Nanobody edits at the surface of a HicB-like antitoxin

A phenylalanine on one of the target's strands, preceded by a valine and an alanine, marks a hydrophobic site bordered by helices. The target is a HicB-like antitoxin domain-containing protein from Chroococcales, and the binder is a 116-residue nanobody. All structures and binding outcomes here are computational estimates, and none has been measured.

Target sequence: MPTLPIFFFNMITYIATIHKDKDSDYGVQFYDFPGCISAGESIEEAKMMAKEALIGHINLMVTDGDVIPTPSTLESILKDKDYQDAVAFTTVEISEAILTNENLYVKNM

Starting nanobody: EVKLVESGGGLVQPGGSLRLSCAASGSGSGLFLMGWYRQTPGKQRDLVADINIFGSTRYGDSVKGRFTISRDNTKNTVYLQMNSLKPEDTAVYYCYGLDIIANEYWGQGTQVTVSS

Predicted starting complex, target first:
Amino acid sequence: MPTLPIFFFNMITYIATIHKDKDSDYGVQFYDFPGCISAGESIEEAKMMAKEALIGHINLMVTDGDVIPTPSTLESILKDKDYQDAVAFTTVEISEAILTNENLYVKNM
Amino acid sequence: EVKLVESGGGLVQPGGSLRLSCAASGSGSGLFLMGWYRQTPGKQRDLVADINIFGSTRYGDSVKGRFTISRDNTKNTVYLQMNSLKPEDTAVYYCYGLDIIANEYWGQGTQVTVSS
């Protein structure tokens, strides 16, 4: 099984934007996934919950047969005025296998 | 690796003004977000104000209209102009920063005391 390391390193990185309402938790949005949101009471919690939210959102999209978008760059997100009120950004890495689960997709057909 | 150094705290009479400064130094000192939190005894730290590199600001409800945050990106420094100070503004004021990938940085805090 000498080729498994290459498959293991096939990761795709999406960017989460972090926002904070006054007196509230940190809110997280994904530029490439409208409606994929999460929250956390701290920056560390917000980062963790963002990964869980993205994985769940992508699983539903794959199940529905939706096209998974390619990641936007941080540079392009920073030029979008709707996101210039962010307090920070974080990256979320996901395995390419979750995006292209052909065995699961074939089984469910 | 980033250090935040506050200055400008002290004792002031009600209705008075103070100006806080916080300079970021060290490698990577161009922070995306800089601002101020304050803590009174028996309470959690509350947002006072913050400002990102685009000039987008947030203010706590209790300070809106009285405090003004600004930053000088060339000096990596944030300023808090505090006007019309009230006894309720008495607290330790902490400089706060986030780099663009959300690493947190805190200053050691400076005491502001507003008393008659």

Nanobody numbering runs sequentially along the chain. Initially, its CDR1 residues Phe32 and Leu33 cover the target's Val87 to Phe89 strand, CDR2 meets target Lys20 and the region around Gln84, and CDR3 reaches target Ile43, Leu74 and Phe89. Each round edits the parent sequence, the best design up to that point.

Round 1 makes Y96D, which is predicted to weaken binding greatly. Tyr96, at the base of CDR3, only grazes target Tyr26 and Ile43, yet the aspartate variant has no reliable bound pose. Such light contact does not explain the loss, though the ring may support the nanobody's own loop.

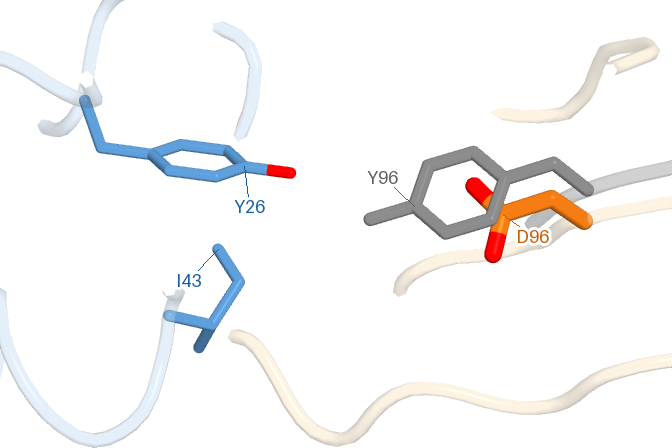
Y96D near target Tyr26 and Ile43, with the old side chain gray, the new one orange and target residues blue. Each close-up shows one of several predicted models, with close polar atoms joined by dashes; the description keeps to bonds found in a majority of the models.

In round 2, F32V scores far below the parent sequence in silico. The CDR1 phenylalanine lies across target Val87, Ala88 and Phe89, whereas with valine the complex cannot be modelled with confidence. A short, branched side chain probably covers too little of this hydrophobic strand.

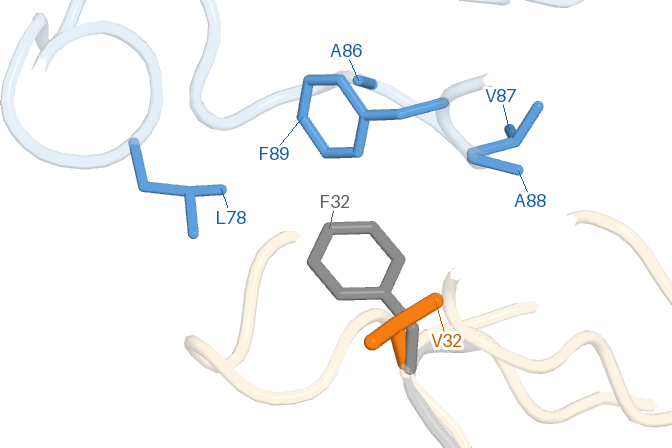
F32V overlaid on the parent pose, beside target Val87, Ala88 and Phe89.

Round 3 introduces I100F and is expected to give a much weaker binder. Ile100 in CDR3 rests against target Leu74 and Phe89 and forms a main-chain hydrogen bond with the latter. No dependable pose remains after the edit, suggesting that the larger ring fits poorly in the loop as it stands.

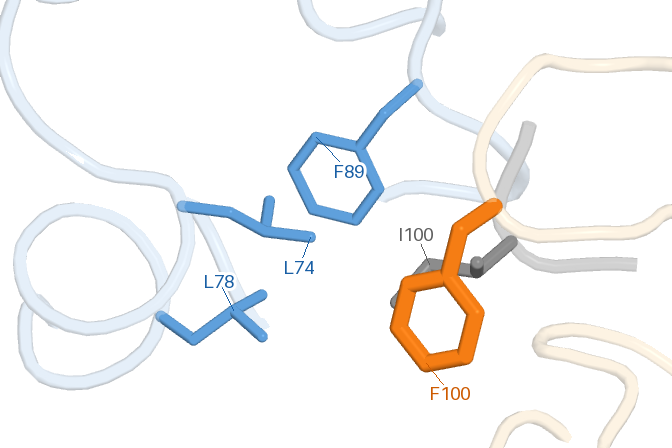
I100F with target Leu74, Leu78 and Phe89.

Round 4 combines R58N+I100F+I101D, which is predicted to strengthen binding and becomes the parent sequence. In CDR2, Asn58 still touches target Lys20, giving up arginine's hydrogen bond to that backbone but also removing a positive charge beside the lysine. In CDR3, Ile101 had only brushed target Lys47 and Phe89, while Asp101 hydrogen bonds to Lys47, Thr90 and Thr91. Phe100 makes little contact, and the nanobody's Ala102 now holds the main-chain bond to target Phe89. Framework Asp61 loses its salt bridge to target Lys22 and its proximity to the like-charged Asp23. CDR3 appears to have shifted along the strand, which may be why Phe100 is now tolerated, but no single edit can be credited.

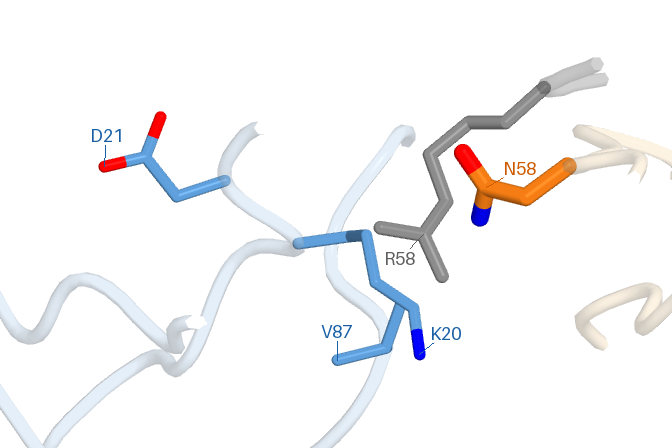
R58N with target Lys20, Asp21 and Val87.

A102G, in round 5, is predicted to destabilize the complex severely. Ala102 sits against target Lys47 and uses its backbone to bond with both Lys47 and Phe89. Glycine could in principle make those bonds, but the variant has no convincing pose. Losing the methyl group probably removes packing and loosens CDR3.

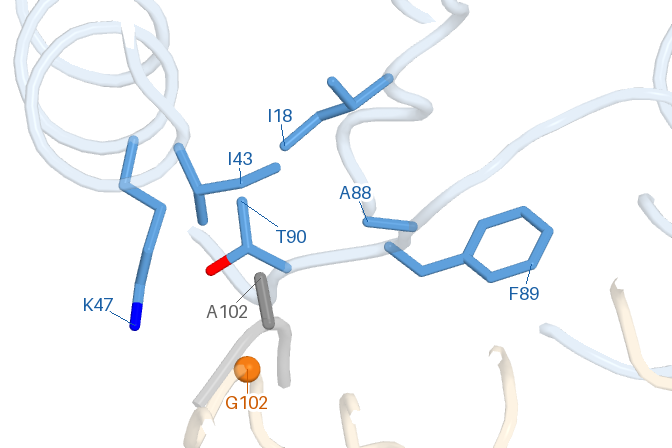
A102G overlaid on the parent pose, near target Ile43, Lys47 and Phe89.

Round 6 applies L33E+A102E+E104G, which underperforms by a wide margin in silico. The edits put negative charges where Leu33 touches target Val87 and where Ala102 meets target Lys47 and Phe89, and they remove the Glu104 side chain from target Ile43. The binding mode becomes uncertain. Burying charge is a plausible cause, although the three effects cannot be separated.

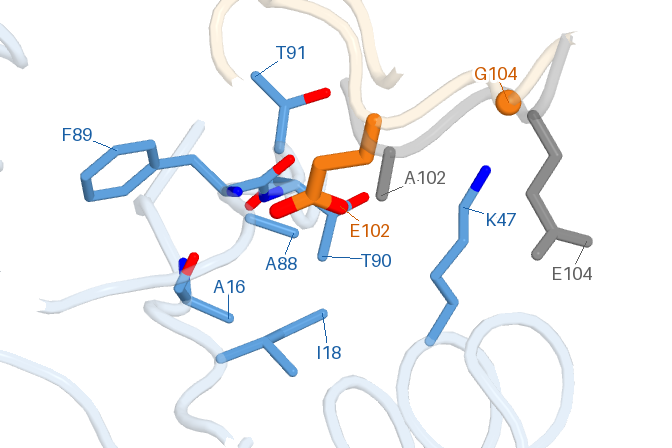
A102E+E104G overlaid on the parent pose, with target Lys47, Phe89 and Thr90.

In round 7, A102S is predicted to weaken binding. Serine keeps the backbone bond to target Lys47 and still bonds to the Phe89 main chain, but alanine's packing against Lys47 is gone. Nearby, the nanobody's Leu98 leaves target Ile43, and Asp101 loses its bonds to target Lys47 and Thr90. Together with the glycine result, this suggests a snug position suited to a small nonpolar group.

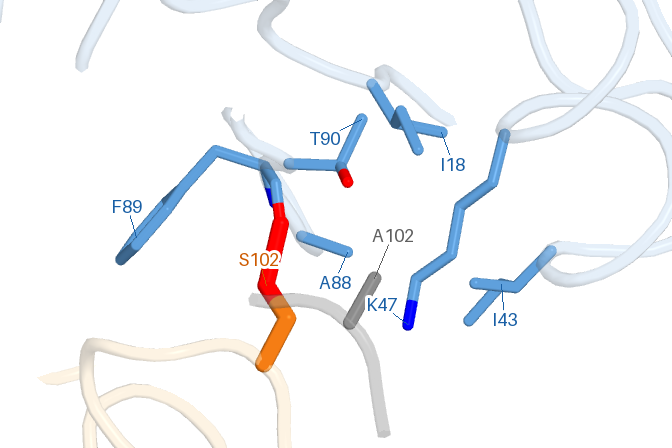
A102S among target Ile43, Lys47, Phe89 and Thr90.

Round 8 makes D50Y+D99Y+E104L, expected to be a far weaker binder. In the parent sequence, Asp50 of CDR2 forms a salt bridge with target Lys20, Asp99 of CDR3 has no consistent partner on the target, and Glu104 leans on target Ile43. The variant yields no trustworthy pose. The lost salt bridge or the added bulk could contribute, but neither is tested alone.

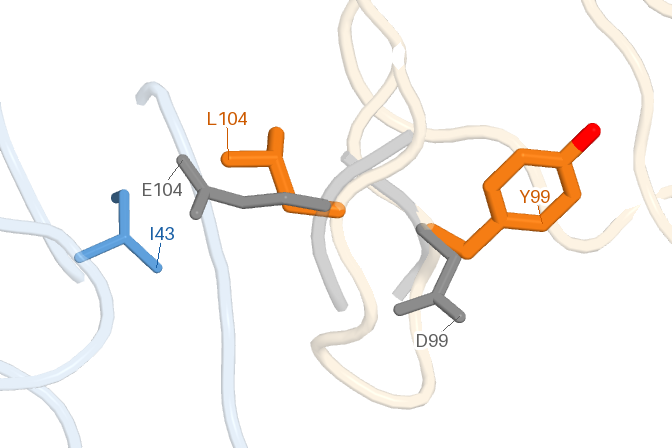
E104L+D99Y overlaid on the parent pose, with target Ile43.

L33I follows in round 9 and is predicted to weaken binding sharply. Leu33 contacts target Val87, and although isoleucine is equally large and similarly hydrophobic, it leaves the pose unresolved. Branching next to the backbone may not suit this part of CDR1.

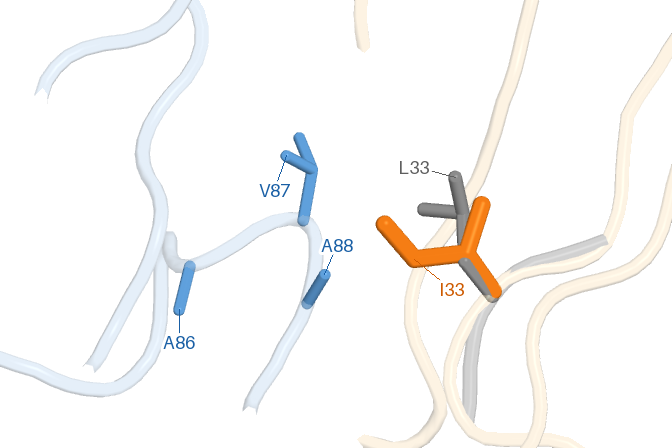
L33I overlaid on the parent pose, beside target Ala86, Val87 and Ala88.

Round 10 introduces D101P, which is predicted to stabilize the complex greatly and is carried forward. Aspartate's hydrogen bonds to target Lys47, Thr90 and Thr91 give way to a proline that lies against Thr90 and bonds to it through its own backbone. The neighboring Phe100 now settles onto target Phe89 and Thr91, while Asn58 loses touch with target Lys20. Proline restricts backbone rotation, so it may hold CDR3 in a shape that seats the adjacent ring, a benefit that apparently outweighs the lost polar bonds.

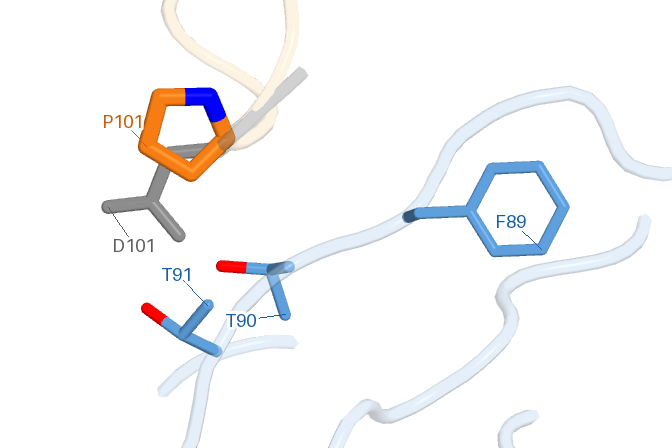
D101P with target Phe89, Thr90 and Thr91.

In round 11, F32Y outperforms the parent sequence in silico and replaces it. Tyrosine keeps phenylalanine's contacts with target Ala86, Val87, Ala88 and Phe89, and adds a hydrogen bond to the Ala86 backbone. Elsewhere, Asn58 regains target Lys20 and Pro101 no longer presses on target Thr90. The likely advantage is a hydroxyl that finds a polar partner at no cost to the ring's coverage.

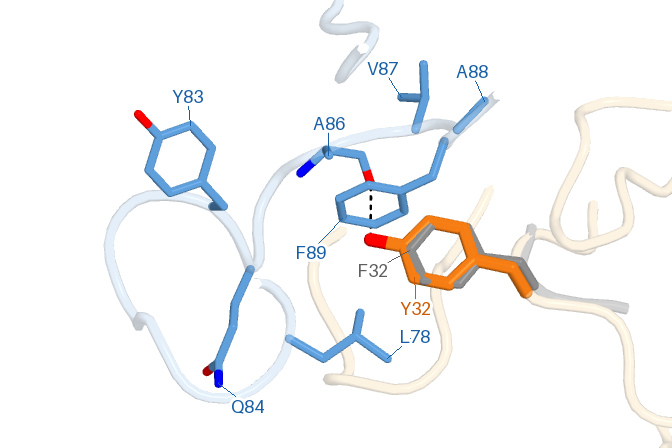
F32Y with target Ala86, Val87, Ala88 and Phe89.

Round 12 makes E104Y, and the variant is expected to be a much weaker binder. Glu104 in CDR3 rests on target Ile43, but a ring in its place leaves no reliable pose. Every variant so far that replaces this glutamate has fared badly, although only this one isolates it. The Ile43 contact does not reveal whether its shape or its charge matters.

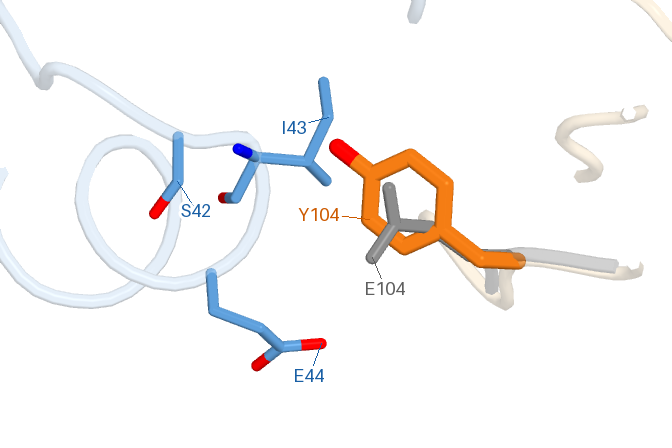
E104Y overlaid on the parent pose, near target Ser42, Ile43 and Glu44.

F54Q+N58W+D99I, in round 13, scores far below the parent sequence in silico. Phe54 in CDR2 spans target Leu78 and Gln84, whereas glutamine retains only Gln84. Trp58 reaches target Val87 as well as Lys20, and Ile99 loses aspartate's faint contact with target Phe89. The nanobody's Phe100 gains target Thr90, but its Tyr32 slips off target Ala88. Uncovering hydrophobic Leu78 may be costly, though any of the edits could be responsible.

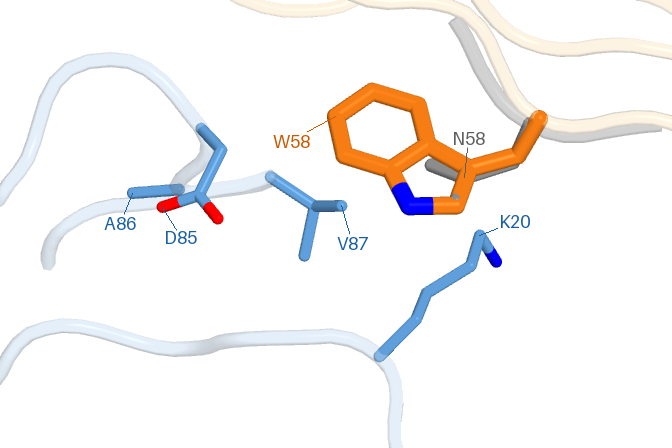
N58W with target Lys20, Asp85, Ala86 and Val87.

Round 14 applies L33I to the current parent sequence, where it is again predicted to destabilize the complex severely. Leucine's contact with target Val87 once more gives way to an uncertain pose, so the apparent sensitivity to side-chain shape persists with Tyr32 and Pro101 in place.

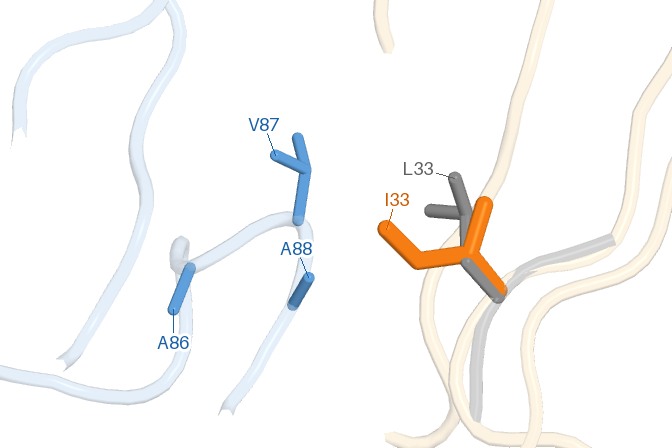
L33I overlaid on the parent pose, with target Ala86, Val87 and Ala88.

Round 15 combines Y32F+L33N+N58R, which is predicted to weaken binding. Phe32 keeps the ring contacts but lacks the hydrogen bond to target Ala86. Asn33 still touches target Val87, and Arg58 meets Val87 and Lys20 while returning a positive charge to the lysine's vicinity. Pro101 regains its packing on target Thr90. The lost bond and the repulsion could both contribute. Asparagine, which branches at the same point as leucine, at least permits a defined pose here.

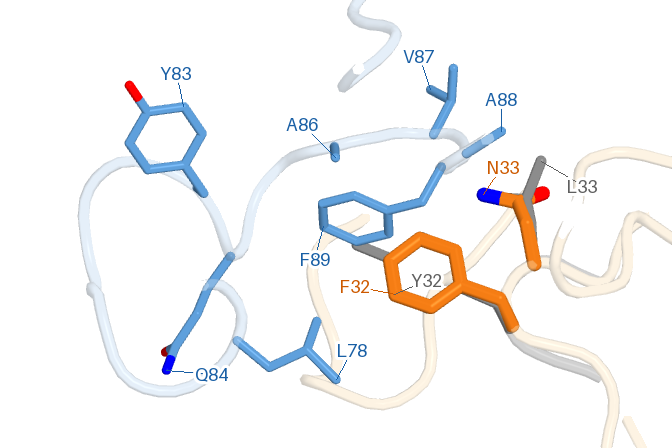
Y32F+L33N with target Ala86, Val87, Ala88 and Phe89.

In round 16, Y32I underperforms the parent sequence in silico. Isoleucine reaches only target Phe89, surrendering tyrosine's hydrogen bond and its cover of Ala86 through Ala88. Asn58 also loses target Lys20, and added contacts from Phe100 and Pro101 to target Thr90 do not compensate. As with valine, an aliphatic side chain seems unable to replace the broad ring.

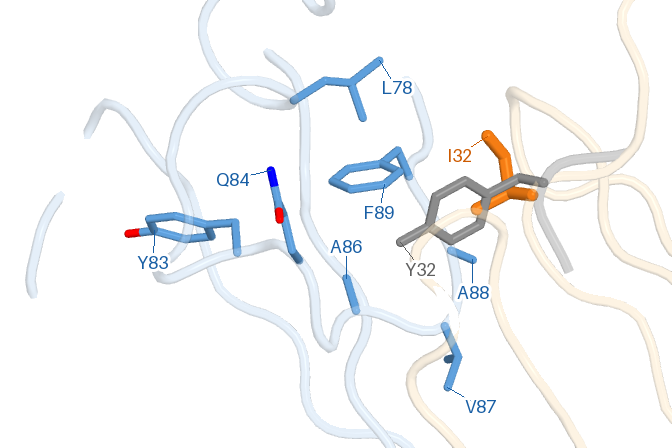
Y32I beside target Ala86, Val87, Ala88 and Phe89.

Round 17 introduces N52D, which is predicted to weaken binding drastically. Asn52 in CDR2 hydrogen bonds to the backbone of target Gln84 and Ala86, and the aspartate variant cannot be placed with confidence. Aspartate has nearly the same shape, but it cannot donate hydrogen bonds as the amide does, and its charge may be unwelcome near target Asp85.

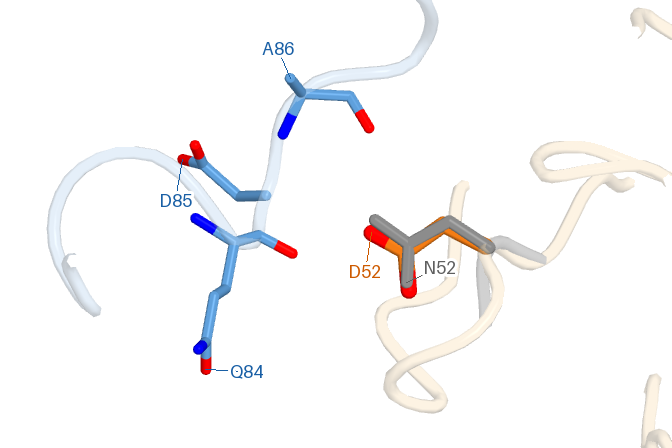
N52D overlaid on the parent pose, near target Gln84, Asp85 and Ala86.

The best design comes from round 11 and carries F32Y+R58N+I100F+I101P relative to the start. It has a confidently modelled interface and is expected to be a far stronger binder than the starting nanobody.

Final nanobody: EVKLVESGGGLVQPGGSLRLSCAASGSGSGLYLMGWYRQTPGKQRDLVADINIFGSTNYGDSVKGRFTISRDNTKNTVYLQMNSLKPEDTAVYYCYGLDFPANEYWGQGTQVTVSS

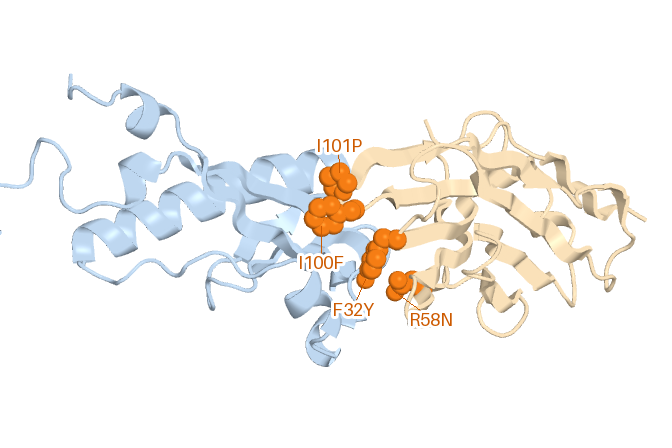
The final complex, with the target pale blue, the nanobody pale orange and side chains that differ from the start as orange spheres.

The predictions favor a binder that covers the target's Ala86 to Thr91 stretch and hydrogen bonds to its backbone. In CDR1, they favor an aromatic ring at position 32, preferably tyrosine, and leucine at 33 against target Val87. In CDR2, they favor the Asn52 amide facing the backbone of target Gln84 and Ala86. Phe54 over target Leu78 and a neutral Asn58 beside target Lys20 also belong to the best design, although neither is tested alone.

In CDR3, the predictions favor proline at 101 followed by alanine at 102, whose backbone pairs with target Phe89. Phe100 covers target Leu74, Phe89 and Thr91 in that setting but is disfavored as a lone edit to the starting loop. Leu98 and Glu104 remain against target Ile43. The edits to avoid, by these predictions, are valine or isoleucine at 32, isoleucine at 33, aspartate at 52 or 96, glycine or serine at 102, and tyrosine at 104.